# Tuning an antibody against a DjlA N-terminal domain protein

The surface this antibody Fv covers is mostly helical, with charged side chains set among nonpolar ones. It belongs to a co-chaperone DjlA N-terminal domain-containing protein from Myxococcota. Every structure and binding effect described here is a computational prediction, not a measurement.

Target: MADSQFLTVIRIWAAMAWADGVLAEAEASALRRLISGAQLDEAEAEKARSFLESRTELGDDGLAEMSPDAKQGIYKAACRMAALDREVAQSERTMLVKLRDALGLSLDSAREIEAGVPGVTVS

Starting design: VH: QITLKESGPTLVKPTQTLTLTCTVSGFSLTKYNVHWIRQPPGKALEWLGVIYVNGQKKYNAAFMSRLTITKDNSKNQVVLTMNNMDPVDTATYYCARESRPSSAFEYWGQGTLVTVSS VL: DIQMTQSPSSLSASVGDRVTITCKASQDILVQLAWYQQKPGKAPKLLIYDASSRATGVPDRFSGSGYGTDFTFTISSLQPEDIATYFCQQDFNFPYTFGQGTKLEIK

Predicted starting complex, target first:
């Protein structure tokens, strides 16, 4: 059974937040809010919350093995998740910036993706 | 109730310009992207393009040279213009709205068949 | 462009049968795949988005699975009203592309 798109994004964010073996409270709080707003079913929501309870890893090579298109797709999904319930909060924007940088996306590529997601490229 | 409805000519001569209007109701064009998709008789669906909430457009490269999508948020209208029509462009044309949790198309217009012939 | 290949192109089954249709993407699209039902003269109806999530109001007998390039759509117990053509669609990258369709008939 494949994980949903949003659960996959949460796993990646959690793994990034755990990268030095410590989950900072600011990141944990942002992830809890994202999980709460994602409208996951209860089984997936519980799995998502478990990523914050103990070190979560991406597996071998992590993000480096992803194709350029896959990296763009992950960033798009993250934008959709952050924009689901209303305006993107500052803490969620910070998480998006960290993800963009970890994926190696140029600012132009990231902004093109954001333009396609209502509520992210405000103004 | 969310609806989309395509309107415009059903018969177009080769080389003419097609203009179709998608009129939406039950949602705002300031909050959702709208796409155009067509289906030639008996063939697969073909994505034509999208207009974003901010007015930016993306087009399928196969049609890019002759395709324009515009919108008027206050009139709830999205307009497709396709130049230099050819009989191979005969298809049912749909406008569709993205779902909220994904880019999949949850709401479709009923479609309008456009026949291109002399 | 990402090519979407469905199998089979047509399928004949009895009421109550389990039906499986597959869709293969020419590149990794993660889970960004949708399944649609289309009846003659009608617009497509979204059944499954993000590979496995059912759209609102879609009966439980419809399900999807897959990740990467290989995706499966299943009707667990075929009903007479399920006669239609079924399409997959990737929404990973532009241009969005659709499978050629699987025509499902009842024996």
């Amino acid at each position: 059974m494949a994980d949903s798109q949003f659960l996959t994004v949460i796993r990646i964010w959690a793994a990034m937040a755990w990268a030095d073996g410590v989950l900072a409270e600011a990141e944990a709080s942002a992830l809890r809010r994202l999980i709460s707003g994602a409208q996951l079913d209860e089984a997936e929501a519980e799995k998502a919350r478990s990523f914050l309870e103990s070190r979560t890893e991406l597996g071998d090579d992590g993000l480096a093995e992803m194709s350029p298109d896959a990296k763009q797709g992950i960033y798009k999904a993250a934008c959709r998740m952050a924009a689901l319930d209303r305006e993107v909060a500052q803490s969620e924007r910070t998480m998006l910036v960290k993800l963009r940088d970890a994926l190696g996306l140029s600012l132009d590529s990231a902004r093109e993706i954001e333009a396609g997601v209502p509520g992210v490229t405000v103004s | 109730q969310i609806t989309l409805k395509e309107s415009g000519p059903t018969l177009v001569k080769p080389t003419q310009t097609l203009t179709l209007t998608c009129t939406v109701s039950g949602f705002s064009l300031t909050k959702y992207n709208v796409h155009w998709i067509r289906q030639p008789p008996g063939k697969a669906l073909e994505w034509l393009g999208v207009i974003y909430v901010n007015g930016q457009k993306k087009y399928n490269a196969a049609f890019m040279s002759r395709l324009t999508i515009t919108k008027d948020n206050s009139k709830n209208q999205v307009v497709l213009t396709m130049n230099n029509m050819d009989p191979v462009d005969t298809a049912t044309y749909y406008c569709a709205r993205e779902s909220r949790p994904s880019s999949a198309f949850e709401y479709w217009g009923q479609g309008t068949l456009v026949t291109v012939s002399s | 462009d990402i090519q979407m290949t469905q199998s089979p192109s047509s399928l004949s089954a009895s009421v109550g049968d389990r039906v499986t249709i597959t869709c293969k993407a020419s590149q990794d699209i993660l889970v960004q795949l949708a399944w649609y039902q289309q009846k003659p003269g009608k617009a497509p109806k979204l059944l499954i988005y993000d590979a496995s999530s059912r759209a609102t109001g879609v009966p439980d007998r419809f399900s999807g699975s897959g990740y990467g390039t290989d995706f499966t759509f299943t009707i667990s117990s075929l009903q007479p009203e399920d006669i239609a053509t079924y399409f997959c669609q990737q929404d990973f990258n532009f241009p969005y592309t659709f499978g050629q369709g699987t025509k499902l008939e009842i024996k």

Numbering runs sequentially along each chain. Binder residues are marked VH or VL, and unmarked residues belong to the target.

At the start, VH covers target E112, A115, G116 and P118, while VL meets Q5, D69, G73 and I74. Both chains reach K76 and R80. Each candidate is made from the working design, the best so far, and compared with it.

## 1. What do VH N54V and VL N93G do together?

VH N54 in CDR-H2 grazes target A115, and VL N93 in CDR-L3 has a similarly faint contact with D69.

Result: The candidate is inferior by the score and is dropped. It has no reliable modelled pose, and the effects of the two mutations cannot be separated.

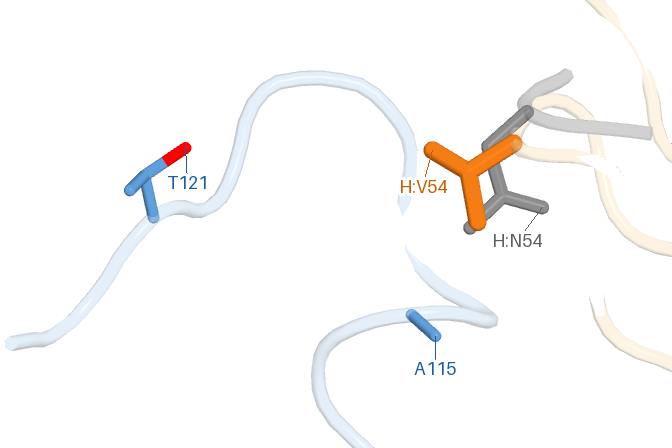
VH N54V near target A115 and T121, with the old side chain gray, the new one orange and target residues blue. Only one of the repeated predictions is pictured each time, with dashes for its possible hydrogen bonds; the text goes by what most predictions agree on, which may be fewer bonds.

## 2. How does VH N54L fare?

Leucine replaces the CDR-H2 asparagine that brushes target A115.

Result: Weaker binding is predicted, so asparagine stays. Again the pose is uncertain. Both candidates with a nonpolar residue here lose ground, which may mean this peripheral position prefers a polar one.

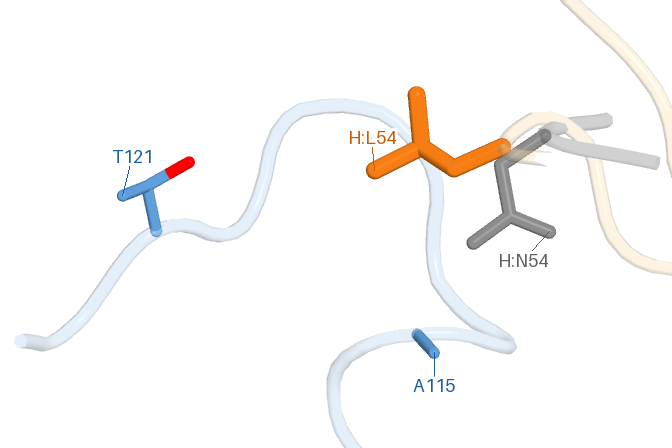
VH N54L beside target A115 and T121.

## 3. What does an extra carbon do in VL V31I?

VL V31 in CDR-L1 rests against target Q5. Isoleucine extends one of its branches.

Result: This candidate is inferior by the score and is set aside. It cannot be placed on the target with confidence, so contacts offer no explanation.

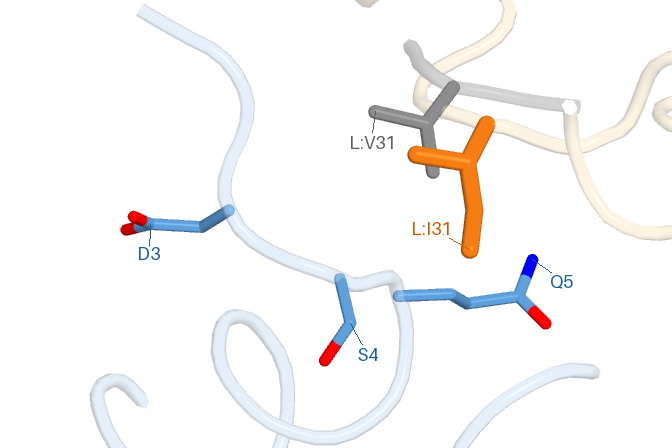
VL V31I with target D3, S4 and Q5.

## 4. What does a ring do in VL V31Y?

The same valine, lying against target Q5, becomes an aromatic residue with a hydroxyl group.

Result: The candidate is predicted to bind more tightly and becomes the working design. Tyrosine lies along target D3, S4 and Q5 and hydrogen-bonds to the D3 backbone, so its reach and polar tip plausibly help. Target R80 also changes partners, leaving VL D50 and the VH P101 backbone for a salt bridge with VH E98 and a hydrogen bond with VH S103.

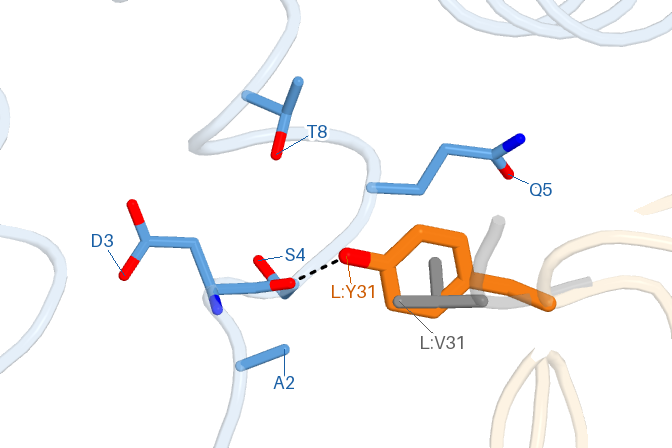
VL V31Y with target D3, S4, Q5 and T8.

## 5. What happens with VL S52V and VL N93L?

Neither VL S52 in CDR-L2 nor VL N93 in CDR-L3 holds a steady target contact in the working design. Both become nonpolar.

Result: The pair is far superior by the score, and both mutations carry forward. The pose shifts, with VL V52 settling against target R33 and L34, and VL L93 against D69. VL Y31 leaves D3 and meets W13, VL Q27 hydrogen-bonds to D69, and VL Y67 takes over from VH P101 at F6. Added nonpolar packing probably helps, but neither mutation can be credited alone.

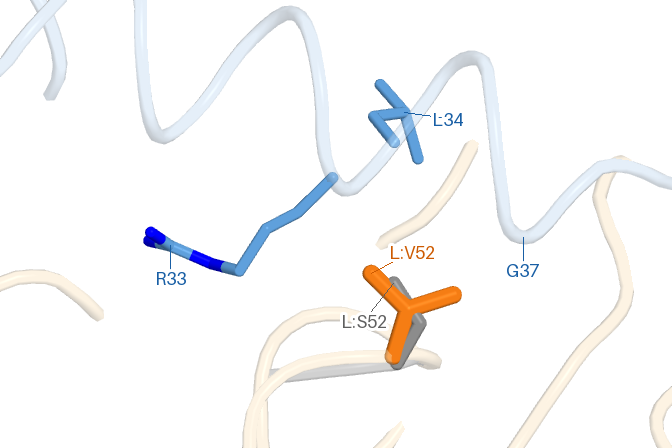
VL S52V near target R33, L34 and G37, with the old binder laid onto the new pose.

## 6. How does VL Q32K affect the interface?

VL Q32 in CDR-L1 lightly touches target G73, K76 and A77. Lysine adds a positive charge.

Result: Predicted binding is much weaker, and the mutation is rejected. No dependable pose emerges, though repulsion from the nearby K76 and R80 is a reasonable guess.

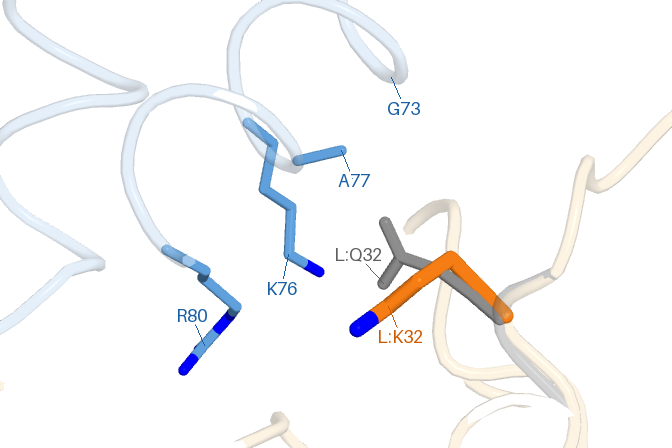
VL Q32K, laid onto the earlier design's pose, with target G73, K76, A77 and R80.

## 7. What comes of VH N33G with VH S103L?

VH N33 in CDR-H1 hydrogen-bonds to the backbone of target G116 and sits against P118. VH S103 in CDR-H3 skims K76 and R80.

Result: The candidate is far inferior by the score, so neither mutation stays. Leucine presses against K76 and R80, but glycine retains none of the asparagine's contacts, and VH V53 loses P118. R80 gives up VH E98 and returns to VL D50 and the VH P101 backbone. Either the looser hold around P118 or the rearrangement at R80 could be responsible.

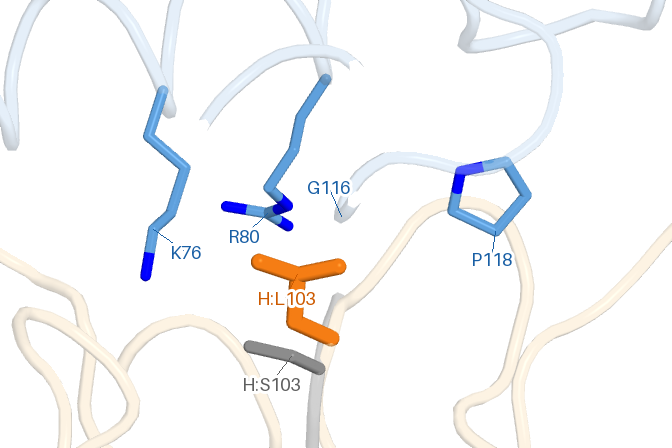
VH S103L with target K76, R80, G116 and P118.

## 8. What does reverting with VL Y31V do?

VL Y31 now lies against target W13 and L34. This mutation restores the starting valine.

Result: The two designs are about level by the score, and tyrosine stays. Valine reaches the same two residues, while VL L30 gains contact with G73 and VL Y67 with A38. Tyrosine's earlier advantage seems to have depended on the earlier pose.

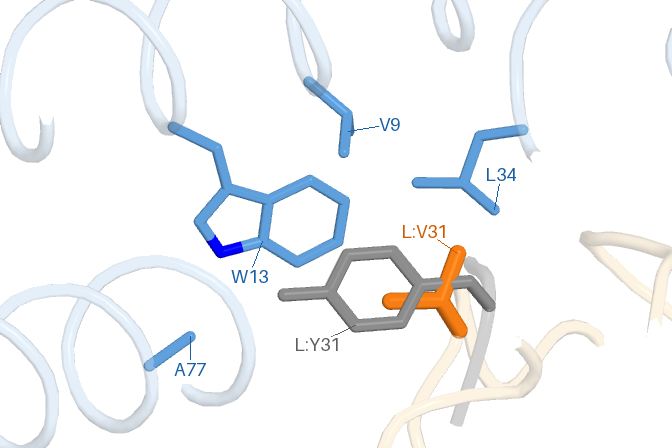
VL Y31V among target V9, W13, L34 and A77.

## 9. Does VH V53I make a difference?

VH V53 in CDR-H2 leans on target P118. Isoleucine is similar but a little larger.

Result: Predicted binding is essentially unchanged, so valine remains. Isoleucine meets the same proline, and its extra carbon appears to find nothing more to cover.

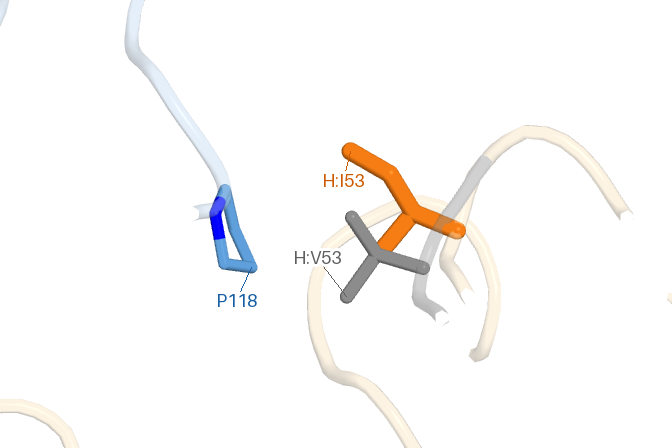
VH V53I next to target P118.

## 10. What does a shorter acid do in VH E98D?

VH E98 in CDR-H3 forms a salt bridge with target R80. Aspartate keeps the charge with one less methylene.

Result: The candidate is predicted to bind far more weakly, and glutamate stays. Aspartate makes no lasting target contact, probably because it falls short of R80. Charge alone does not seem enough here.

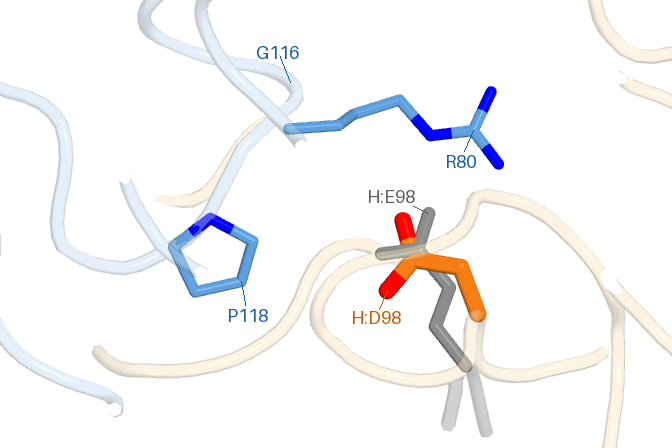
VH E98D with target R80, G116 and P118.

## 11. How does VL S53T compare?

VL S53 in CDR-L2 hydrogen-bonds to target R33. Threonine keeps the hydroxyl and adds a methyl group.

Result: By the score it is roughly a tie, and serine is retained. Threonine only brushes R33, which suggests the hydrogen bond contributes little.

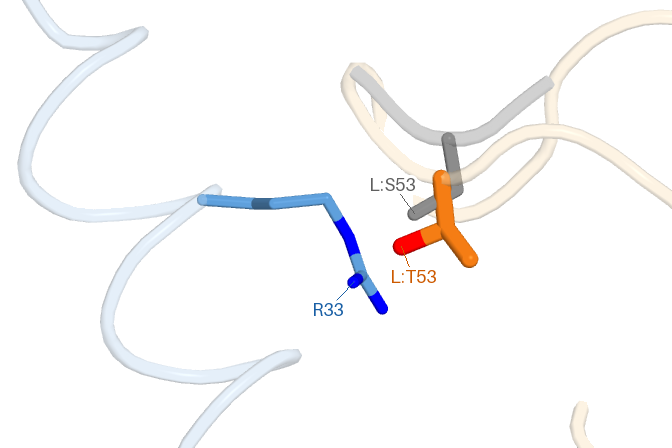
VL S53T beside target R33.

## 12. What follows from VL F92L?

VL F92 in CDR-L3 covers target D69 and G73, and its backbone hydrogen-bonds to K76. Leucine is nonpolar but lacks the ring.

Result: Predicted binding stays about the same, and phenylalanine remains. Leucine makes only glancing contact with these residues, so the contacts do not explain why it costs so little.

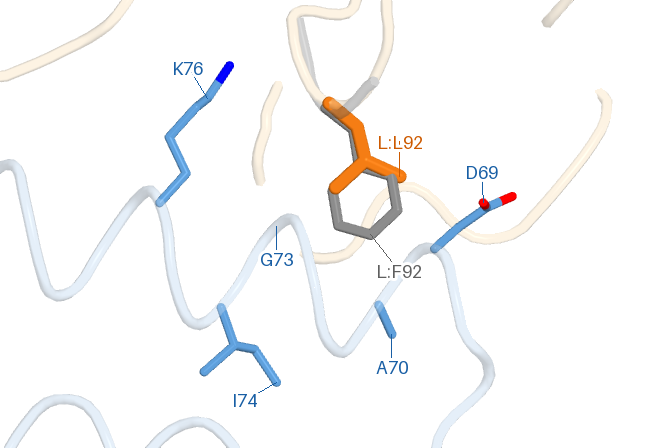
VL F92L with target D69, A70, G73, I74 and K76.

## 13. What is the effect of VL Q32D?

The CDR-L1 glutamine at the fringe of target G73, K76 and A77 becomes shorter and negatively charged.

Result: Superior by the score, this candidate becomes the working design. Aspartate has no persistent target contact to account for the gain. Longer-range attraction to K76 and R80 is plausible, and would also fit the large loss with lysine here.

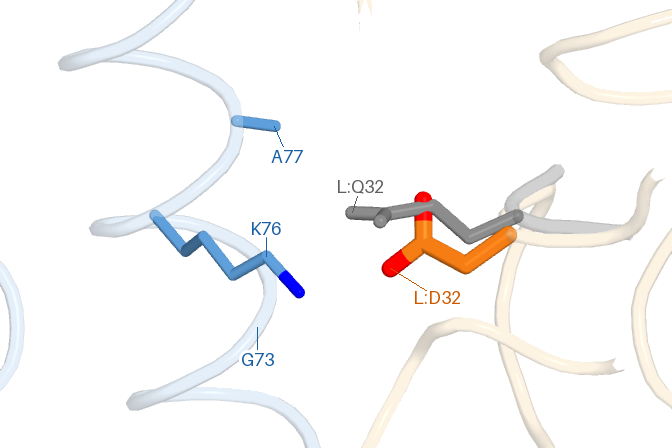
VL Q32D near target G73, K76 and A77.

## 14. What does a charge do in VL V52E?

VL V52 sits against target R33 and L34. Glutamate places an acid beside that arginine.

Result: Much weaker binding is predicted, so valine stays. Glutamate still touches R33 but forms no salt bridge and loses L34, while VL Y31 gains a hydrogen bond to W13. The likely cost is lost nonpolar packing, perhaps along with a partly buried charge.

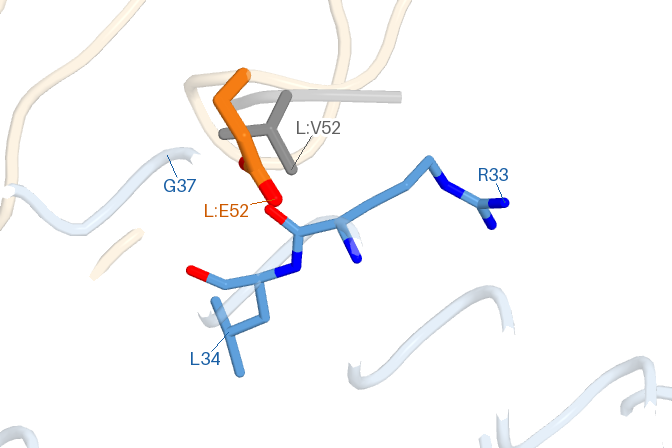
VL V52E with target R33, L34 and G37.

## What this target wants from a binder

The best design is candidate 13, carrying VL V31Y, VL Q32D, VL S52V and VL N93L. It is predicted to bind far more tightly than the start, and its interface is modelled with confidence.

Final design: VH: QITLKESGPTLVKPTQTLTLTCTVSGFSLTKYNVHWIRQPPGKALEWLGVIYVNGQKKYNAAFMSRLTITKDNSKNQVVLTMNNMDPVDTATYYCARESRPSSAFEYWGQGTLVTVSS VL: DIQMTQSPSSLSASVGDRVTITCKASQDILYDLAWYQQKPGKAPKLLIYDAVSRATGVPDRFSGSGYGTDFTFTISSLQPEDIATYFCQQDFLFPYTFGQGTKLEIK

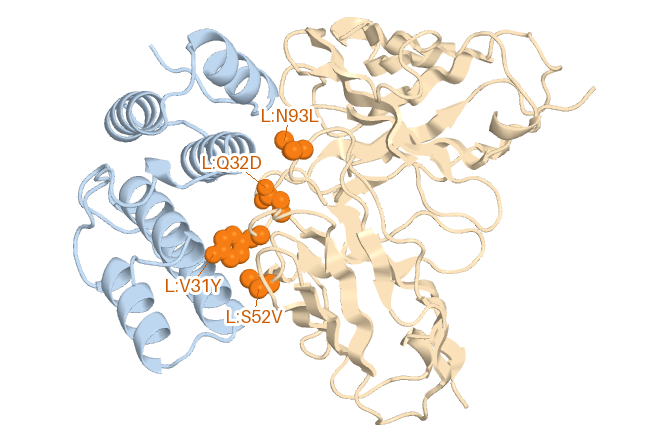
The final complex, with the target pale blue, the binder pale orange and side chains that differ from the start as orange spheres.

The predictions favor acids facing target K76 and R80: a glutamate at VH 98, long enough for a salt bridge, and an aspartate nearby at VL 32. They also favor a compact nonpolar residue at VL 52, against R33 and L34. Leucine at VL 93, against D69, and asparagine at VH 33, holding G116 and P118, belong to the favored design, although neither is tested alone.

Other positions allow some choice. In the shifted pose, VL 31 accepts tyrosine or valine, VH 53 valine or isoleucine, VL 53 serine or threonine, and VL 92 phenylalanine or leucine.

The predictions argue against lysine at VL 32, a shortened acid at VH 98, glutamate at VL 52, leucine at VH 54, and VH N33G combined with VH S103L. In the starting design, they also disfavor isoleucine at VL 31 and VH N54V combined with VL N93G.